An antibody Fv against a bacterial AAA domain-containing protein

The starting design is an antibody Fv that sits across a largely helical face of a bacterial AAA domain-containing protein. Every structure and outcome here is a model prediction, not an experimental result.

Target: MFKRQLKMDLPKHQSAFLWGARQTGKSSFLKSNYPKSIYYDLLDTHELARLSKAPYLLREEILAAPKEQIKKPIIIDEIQKIPELLNEIHWLIENSPAHFILCGSSARKLKTQSTNILGGRAWPFYFSL

Starting design: VH: QVQLQQSGADLVRPGASVKLSCTASGFEYDGDAIHWVKQRPEQGLEWIGRIELETGETKYAPKFQDKATLTADTSSNTAYLQLSSLTSEDTAVYYCGRSFYFNSWGQGTTLTVSS VL: DIVMTQSQKLMSTSVGDRVSITCKASQIISRRVAWYQQKPGQSPKPLIYLTSFRFTGVPDRFTGSGSGTDFTLTINNVQSDDLADYFCLQLYTEPATFGAGTKLELK

Predicted starting complex, target first:
């Protein structure tokens, strides 16, 4: 596995978008750099189905996590697959100490599928080879 | 952390109803659901259902839909489990639990249904 | 309903041993497994959530693992205080369902 040169130097407890094309190693980068973070993999069709049917489960699960756990960013990989999940993410950012790394392949696709793109509450980063 | 205080042990007759209580306290109460669980030695732990304290929204396991009624009093942070038409099968320890992962558990309430 | 099967009802061990308690789900549950410890006359105590994350205050010798349908709670360097019943719980879909439990006792 090649180490990436991208450094996500976020202000403490801030959220981020991580944009990049599929198969660029974004998921490997996230798992390597944030191995103890809660990770929602929306390429897992069971997870995709569960959260598509019941987006509120994200909020319930995160609020139930120990406070020490949510000091680490919560990672959602392929966020564009469930655009309505952004409403739950927005609520969590505003009403809890939770913060996120939202990984996706297309910012444009997400913007056309959702009315809530967090309004500047997440720093954009771009992953390239 | 959140503390869950349950009502005391109860002895009731078959056919009666009972109402068990679970009061949440502590700084980490954030409006999550209160869950109810039945424990019998031979049947293990069985999820009864949950109620959100702030909205009153409930969900039940199908097995308990006609047996259990969940209510809440938001002013006192208290959830209630009412069990109706009691039989010997309802003799158990009943626990309440807080949050999606059952982070906190009450001390349990022993219910005995006996003639 | 999703059935959680703990095939080992009773396990005997010695202080200092490594013990693995297994739990099998009747379908894939996206790692939505929690583990609890219960001693006689006490309420359950949370150990692990999301397959492998420890609740606050749980010693490092408790570890969780698994994927798909097969999940494991491992206790390294067993202490006498670890002698208890252990339950898995799935939280993938309602109704939430528990395993029947595994009793850990000292040889």
């Amino acid at each position: 596995m090649f180490k990436r040169q991208l450094k996500m130097d976020l202000p403490k407890h801030q959220s981020a978008f991580l944009w990049g094309a599929r198969q660029t190693g974004k998921s490997s980068f996230l798992k390597s750099n944030y191995p103890k973070s809660i990770y929602y993999d929306l390429l897992d069709t069971h997870e995709l189905a569960r959260l598509s049917k019941a987006p509120y489960l994200l909020r319930e699960e995160i609020l139930a996590a120990p406070k020490e756990q949510i000091k680490k960013p919560i990672i959602i990989d392929e966020i564009q697959k469930i655009p309505e999940l952004l409403n739950e993410i927005h609520w969590l950012i505003e009403n809890s100490p939770a913060h996120f790394i939202l990984c996706g392949s297309s910012a444009r696709k997400l913007k056309t599928q959702s009315t809530n793109i967090l309004g500047g509450r997440a720093w954009p980063f771009y992953f390239s080879l | 952390q959140v503390q869950l205080q349950q009502s005391g042990a109860d002895l009731v007759r078959p056919g009666a109803s009972v109402k068990l209580s679970c009061t949440a306290s502590g700084f980490e109460y954030d409006g999550d659901a209160i869950h109810w669980v039945k424990q019998r030695p031979e049947q293990g732990l069985e999820w009864i259902g949950r109620i959100e304290l702030e909205t009153g929204e409930t969900k039940y396991a199908p097995k308990f839909q006609d047996k259990a009624t969940l209510t809440a009093d938001t002013s006192s942070n208290t959830a209630y489990l009412q069990l109706s038409s009691l039989t010997s099968e309802d003799t158990a320890v009943y626990y309440c639990g807080r949050s999606f992962y059952f982070n906190s558990w009450g001390q349990g309430t022993t219910l005995t249904v006996s003639s | 309903d999703i059935v959680m099967t703990q095939s080992q009802k009773l396990m005997s061990t010695s202080v200092g041993d490594r013990v693995s308690i297994t739990c099998k789900a009747s379908q894939i549950i996206s790692r939505r497994v929690a583990w609890y410890q219960q001693k006689p006359g006490q309420s359950p105590k949370p150990l692990i959530y999301l397959t492998s994350f420890r609740f606050t205050g749980v010693p490092d010798r408790f570890t969780g693992s698994g994927s798909g349908t097969d999940f494991t709670l491992t206790i390294n360097n067993v202490q006498s205080d670890d002698l208890a019943d252990y339950f898995c719980l799935q939280l993938y879909t309602e109704p939430a369902t528990f395993g029947a439990g595994t009793k850990l006792e000292l040889k």

Numbering runs sequentially along each chain. Heavy-chain CDR-H3 lies on the target helix carrying E60, E61 and A64, and heavy-chain R50 forms a salt bridge with E60. Light-chain CDR-L1 and CDR-L3 meet the target's H46, E47 and R50, while light-chain Y49 and CDR-L2 cover its P66, Q69, S37 and I38.

Relative to the starting design, heavy-chain F to N at position 100 makes the Fv a much poorer predicted binder. The CDR-H3 phenylalanine rests against the target's E60 and E61, and with asparagine the complex cannot be placed reliably. Glutamates have nonpolar stems, which a broad ring probably covers better than a small amide.

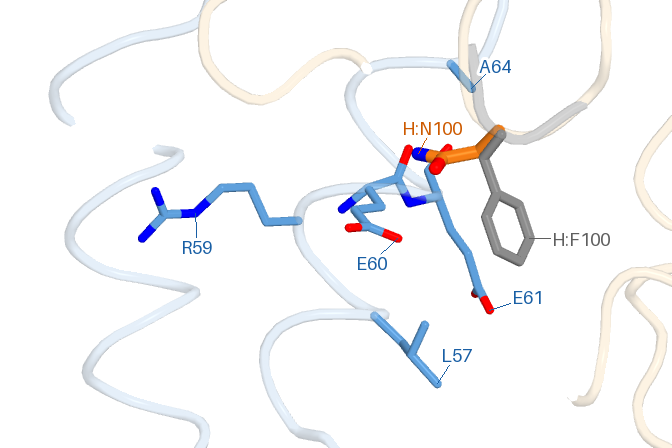
Heavy-chain F to N at position 100, laid onto the earlier pose, with the old side chain gray, the new one orange and target L57, R59, E60, E61 and A64 blue. These views use one predicted model apiece and draw its polar contacts as dashes; some don't hold up in repeat predictions, and the text doesn't count them.

Next is heavy-chain N to T at position 103, and the predicted call is essentially no change in binding. The asparagine hydrogen-bonds to the backbone of target A64, which threonine only grazes. Elsewhere, heavy-chain Y29 settles against target L63, S96 and P97, and light-chain R32 loses its packing on target E61. The hydrogen bond may be dispensable, or these shifts may offset it. The starting design remains the running best.

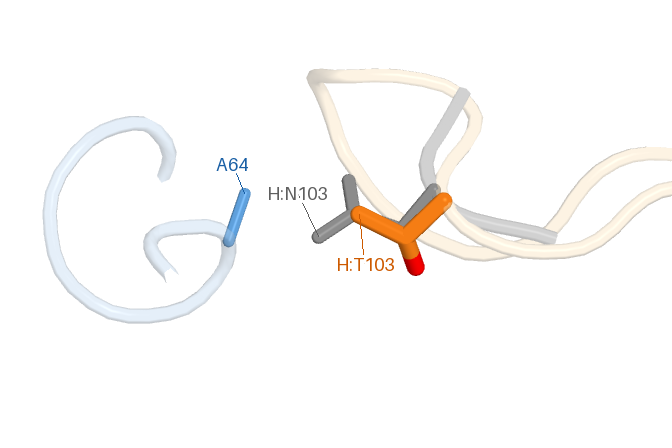
Heavy-chain N to T at position 103, beside target A64.

A design with light-chain I to R at position 28 and Y to Q at position 49 is judged far worse in predicted binding. I28 in CDR-L1 lies against target H46, and framework Y49 against target P66. Both swaps replace a packing surface with a flexible polar side chain, and no reliable pose emerges, so the blame cannot be divided.

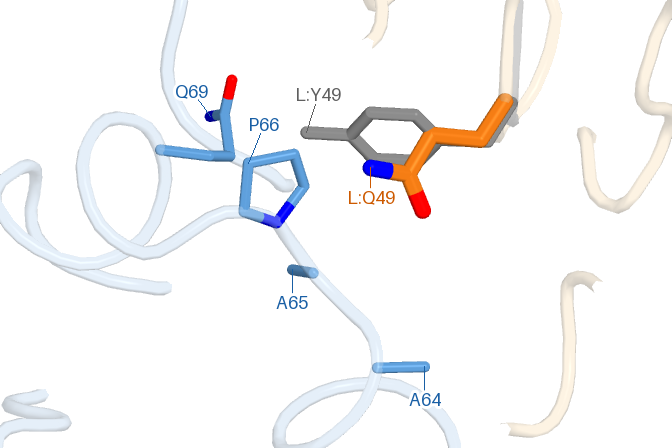
Light-chain Y to Q at position 49, laid onto the earlier pose, with target A64, A65, P66 and Q69.

Light-chain I to W at position 28, together with T to Q at position 56, gives a much poorer predicted binder than the running best. Before the change, I28 meets target H46 and T56 in CDR-L2 just brushes target P66; afterwards the docking is uncertain. Tryptophan may be too bulky beside the histidine, though the glutamine could also contribute.

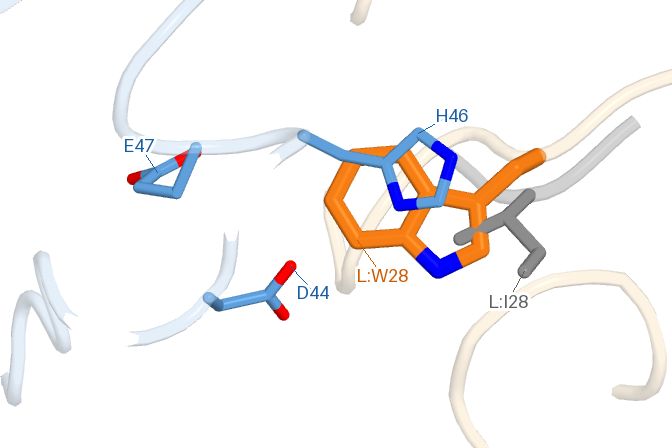
Light-chain I to W at position 28, with target D44, H46 and E47.

For heavy-chain D to A at position 30 with light-chain Y to F at position 92, the prediction is enhanced binding. The CDR-H1 aspartate hardly reaches target L63, whereas alanine packs against target W91, and neighbouring heavy-chain Y29 lies on target L63, S96 and P97. In CDR-L3, phenylalanine gives up the tyrosine's hydrogen bond to the backbone of target H46 but still covers H46 and R50. Removing a charge near a hydrophobic patch plausibly helps, although neither mutation is tested alone. Both are carried forward as the running best.

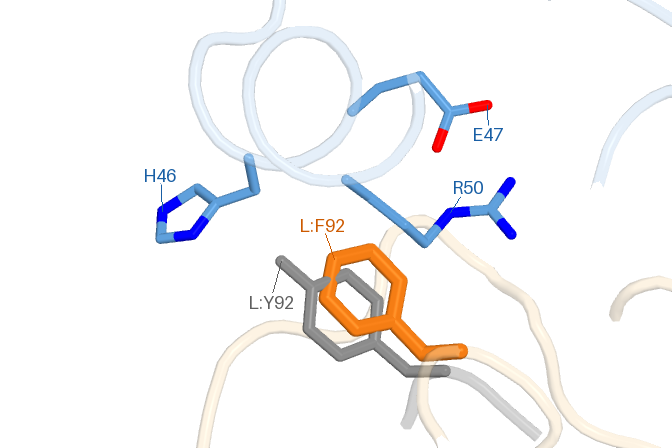
Light-chain Y to F at position 92, with target H46, E47 and R50.

The design combining heavy-chain N to E at position 103 and light-chain Y to F at position 49 is judged worse in predicted binding. Glutamate loses the hydrogen bond to the target's A64 backbone and brings negative charge toward an acidic helix. In the running best, Y49 also packs against and hydrogen-bonds to target Q69; phenylalanine lies on target A65 and P66 and lets Q69 go. Since threonine was tolerated at 103, I suspect the added charge or the missing hydroxyl.

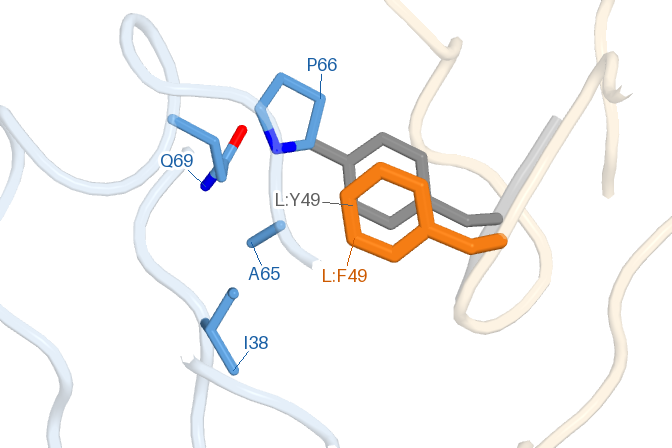
Light-chain Y to F at position 49, with target I38, A65, P66 and Q69.

Relative to the running best, heavy-chain Y to K at position 101 with N to Y at position 103 is expected to bind far more weakly. Y101 covers target A64 and A65, N103 bonds to the A64 backbone, and the variant has no dependable pose. Lysine may be a poor cover for two alanines, or tyrosine may crowd the loop at 103.

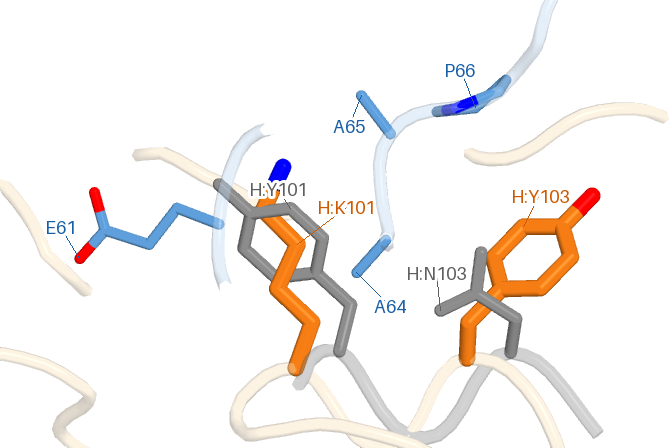
Heavy-chain Y to K at position 101 and N to Y at position 103, with target E61, A64, A65 and P66.

With heavy-chain S to N at position 99, the predicted call is stronger binding. Both side chains pack against target A64, but with asparagine, heavy-chain F100 also reaches target L57 and heavy-chain N103 closes in on A64. The slightly larger residue seems to seat CDR-H3 more snugly on the helix. This becomes the running best.

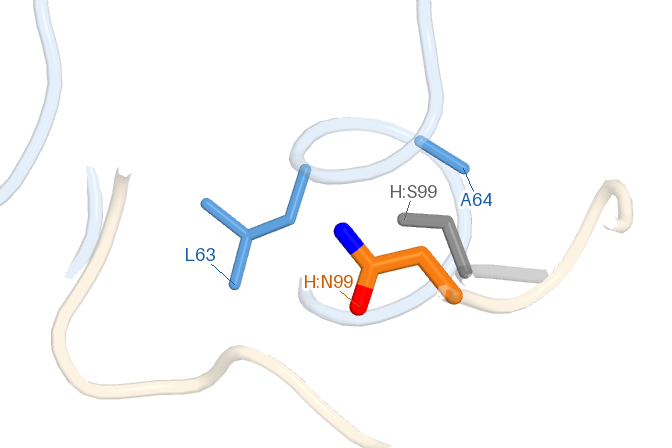
Heavy-chain S to N at position 99, with target L63 and A64.

The heavy-chain Y to F mutation at position 101 is judged far worse for predicted binding. Tyrosine here lies on target A64; phenylalanine keeps that contact and adds target E61, while the salt bridge from heavy-chain E28 to target K67 disappears. These modest changes do not readily explain so large a drop.

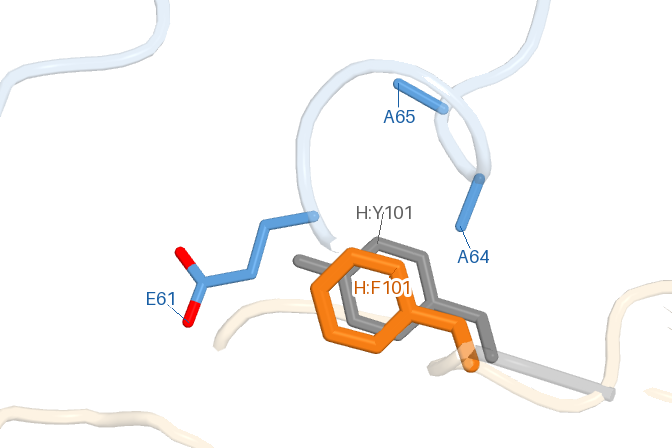
Heavy-chain Y to F at position 101, with target E61, A64 and A65.

Light-chain R to E at position 32 makes the Fv a much poorer predicted binder. This CDR-L1 arginine forms salt bridges with target E47 and E61 and packs against target Y40, despite sitting near target R50. Glutamate pairs with R50 but faces both acids with a like charge, and heavy-chain A30 and light-chain Y49 lose target W91 and Q69, respectively. The acids appear to dominate this site.

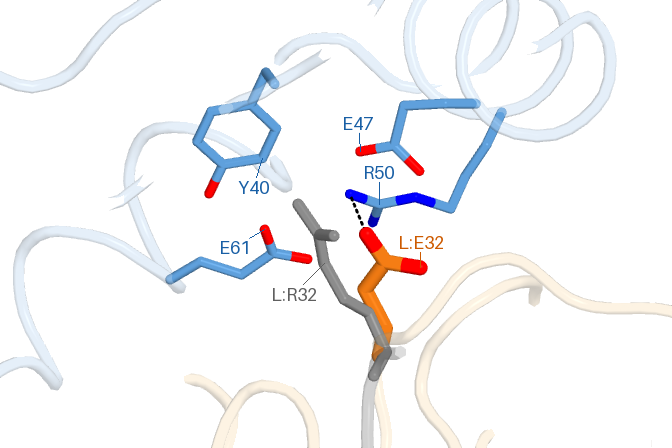
Light-chain R to E at position 32, with target Y40, E47, R50 and E61.

Taken alone, light-chain Y to Q at position 49 is predicted to reduce binding. Glutamine finds a hydrogen bond to the backbone of target A64 but abandons the tyrosine's contacts with target P66 and Q69. New polar contacts form on the heavy-chain side, while packing on target W91, A64 and E61 is lost there. A ring against proline seems worth more than the replacement bond.

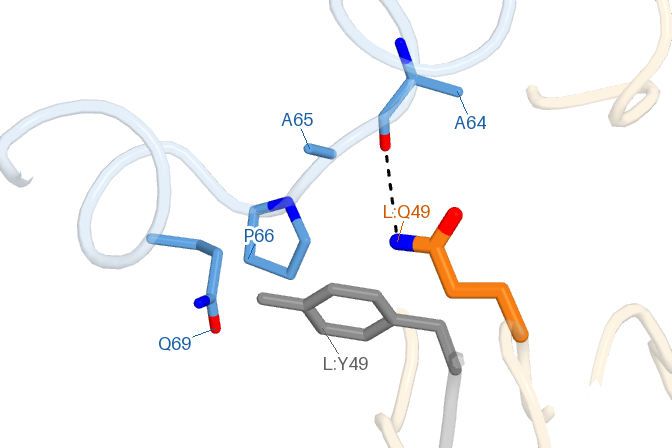
Light-chain Y to Q at position 49, with target A64, A65, P66 and Q69.

The design with heavy-chain F to Y at position 100 and Y to F at position 101 is judged far worse in predicted binding. Y100 gains hydrogen bonds to target R50 and E61 but leaves target L57, and F101 again touches target E61 and A64. Because F101 alone already gives a large drop, we can say only that the new hydrogen bonds do not rescue it.

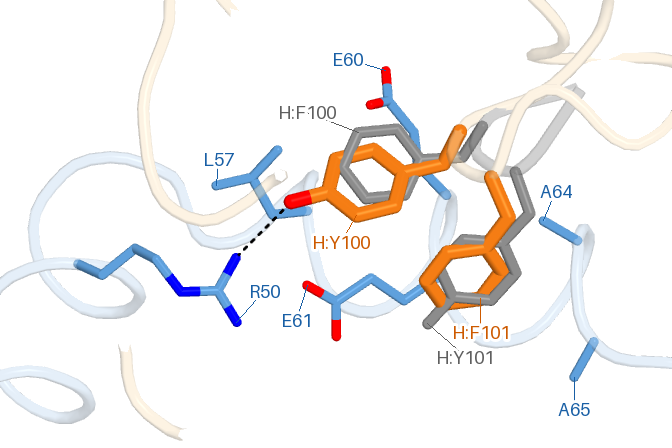
Heavy-chain F to Y at position 100 and Y to F at position 101, with target R50, L57, E60, E61, A64 and A65.

Against the running best, heavy-chain N to P at position 99 plus light-chain Y to R at position 49 yields a far weaker predicted binder. The mutations replace residues that meet target A64, P66 and Q69, and the resulting complex cannot be modelled with confidence. Proline could distort CDR-H3 and arginine lacks the aromatic ring, so either may be responsible.

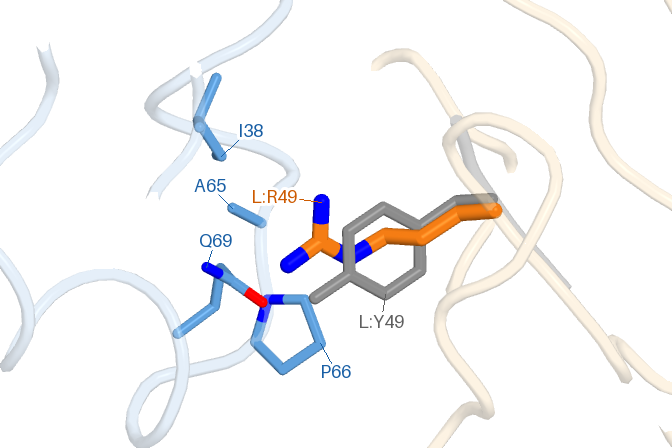
Light-chain Y to R at position 49, laid onto the earlier pose, with target I38, A65, P66 and Q69.

For heavy-chain Y to F at position 101 with light-chain A to L at position 96, the prediction is enhanced binding. F101 spreads over target E61, A64 and A65, where tyrosine met only A64, though heavy-chain N103 loses some packing. Neither alanine nor leucine at 96 in CDR-L3 makes a steady target contact. Yet F101 without the leucine fared far worse on the same background, so leucine makes the difference, perhaps by filling space between the chains and supporting CDR-H3. Its effect alone is unknown. The pair becomes the running best.

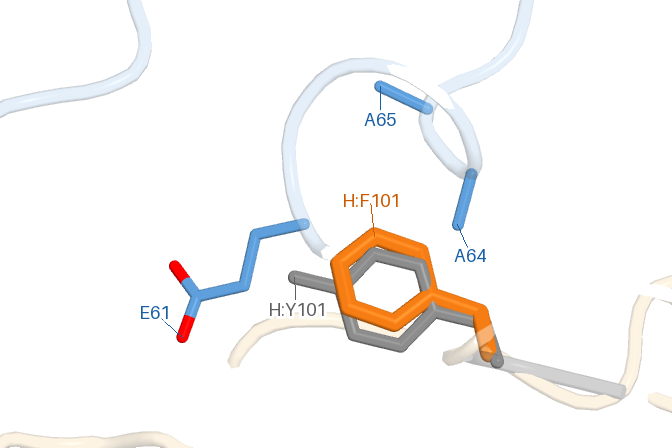
Heavy-chain Y to F at position 101, with target E61, A64 and A65.

The variant with heavy-chain K to G at position 59 and F to A at position 100 is judged far worse in predicted binding. K59 in CDR-H2 lies along target Y56, and F100 spans target L57, E60 and E61. With both trimmed away, no convincing pose remains. This fits the earlier result for asparagine at 100, though glycine may share the blame.

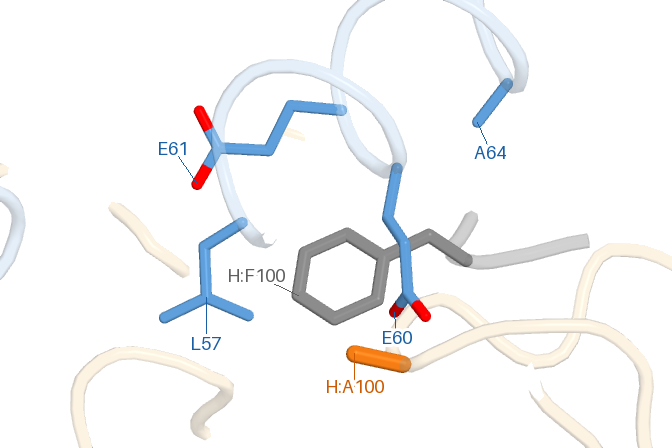
Heavy-chain F to A at position 100, with target L57, E60, E61 and A64.

The best design overall carries heavy-chain A30, N99 and F101 with light-chain F92 and L96. It has a confidently modelled interface and is predicted to bind far better than the starting design.

Final design: VH: QVQLQQSGADLVRPGASVKLSCTASGFEYAGDAIHWVKQRPEQGLEWIGRIELETGETKYAPKFQDKATLTADTSSNTAYLQLSSLTSEDTAVYYCGRNFFFNSWGQGTTLTVSS VL: DIVMTQSQKLMSTSVGDRVSITCKASQIISRRVAWYQQKPGQSPKPLIYLTSFRFTGVPDRFTGSGSGTDFTLTINNVQSDDLADYFCLQLFTEPLTFGAGTKLELK

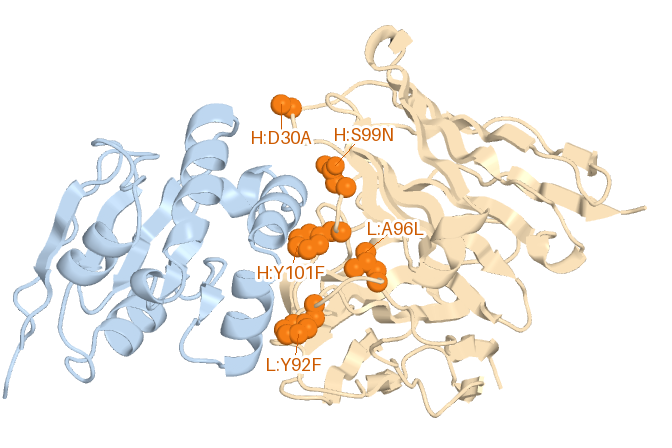
The final complex, with the target pale blue, the binder pale orange and side chains that differ from the start as orange spheres.

On this target, the predictions favor close packing along the helix from L57 to A64, with phenylalanine at heavy-chain 100 and asparagine at heavy-chain 99. Heavy-chain 101 suits an aromatic ring, with phenylalanine favored only alongside light-chain L96. The target's acids call for positive partners, above all light-chain R32 between E47 and E61, with heavy-chain R50 pairing with E60. Tyrosine at light-chain 49 suits the target's P66 and Q69. As a pair, a small uncharged residue at heavy-chain 30 by target W91 and phenylalanine at light-chain 92 over target H46 and R50 are also favored.

The predictions argue against shrinking heavy-chain 100, putting an acid at light-chain 32, or trading ring packing for extra hydrogen bonds. Less certainly, since those mutations never came alone, they discourage large residues at light-chain 28 and proline at heavy-chain 99.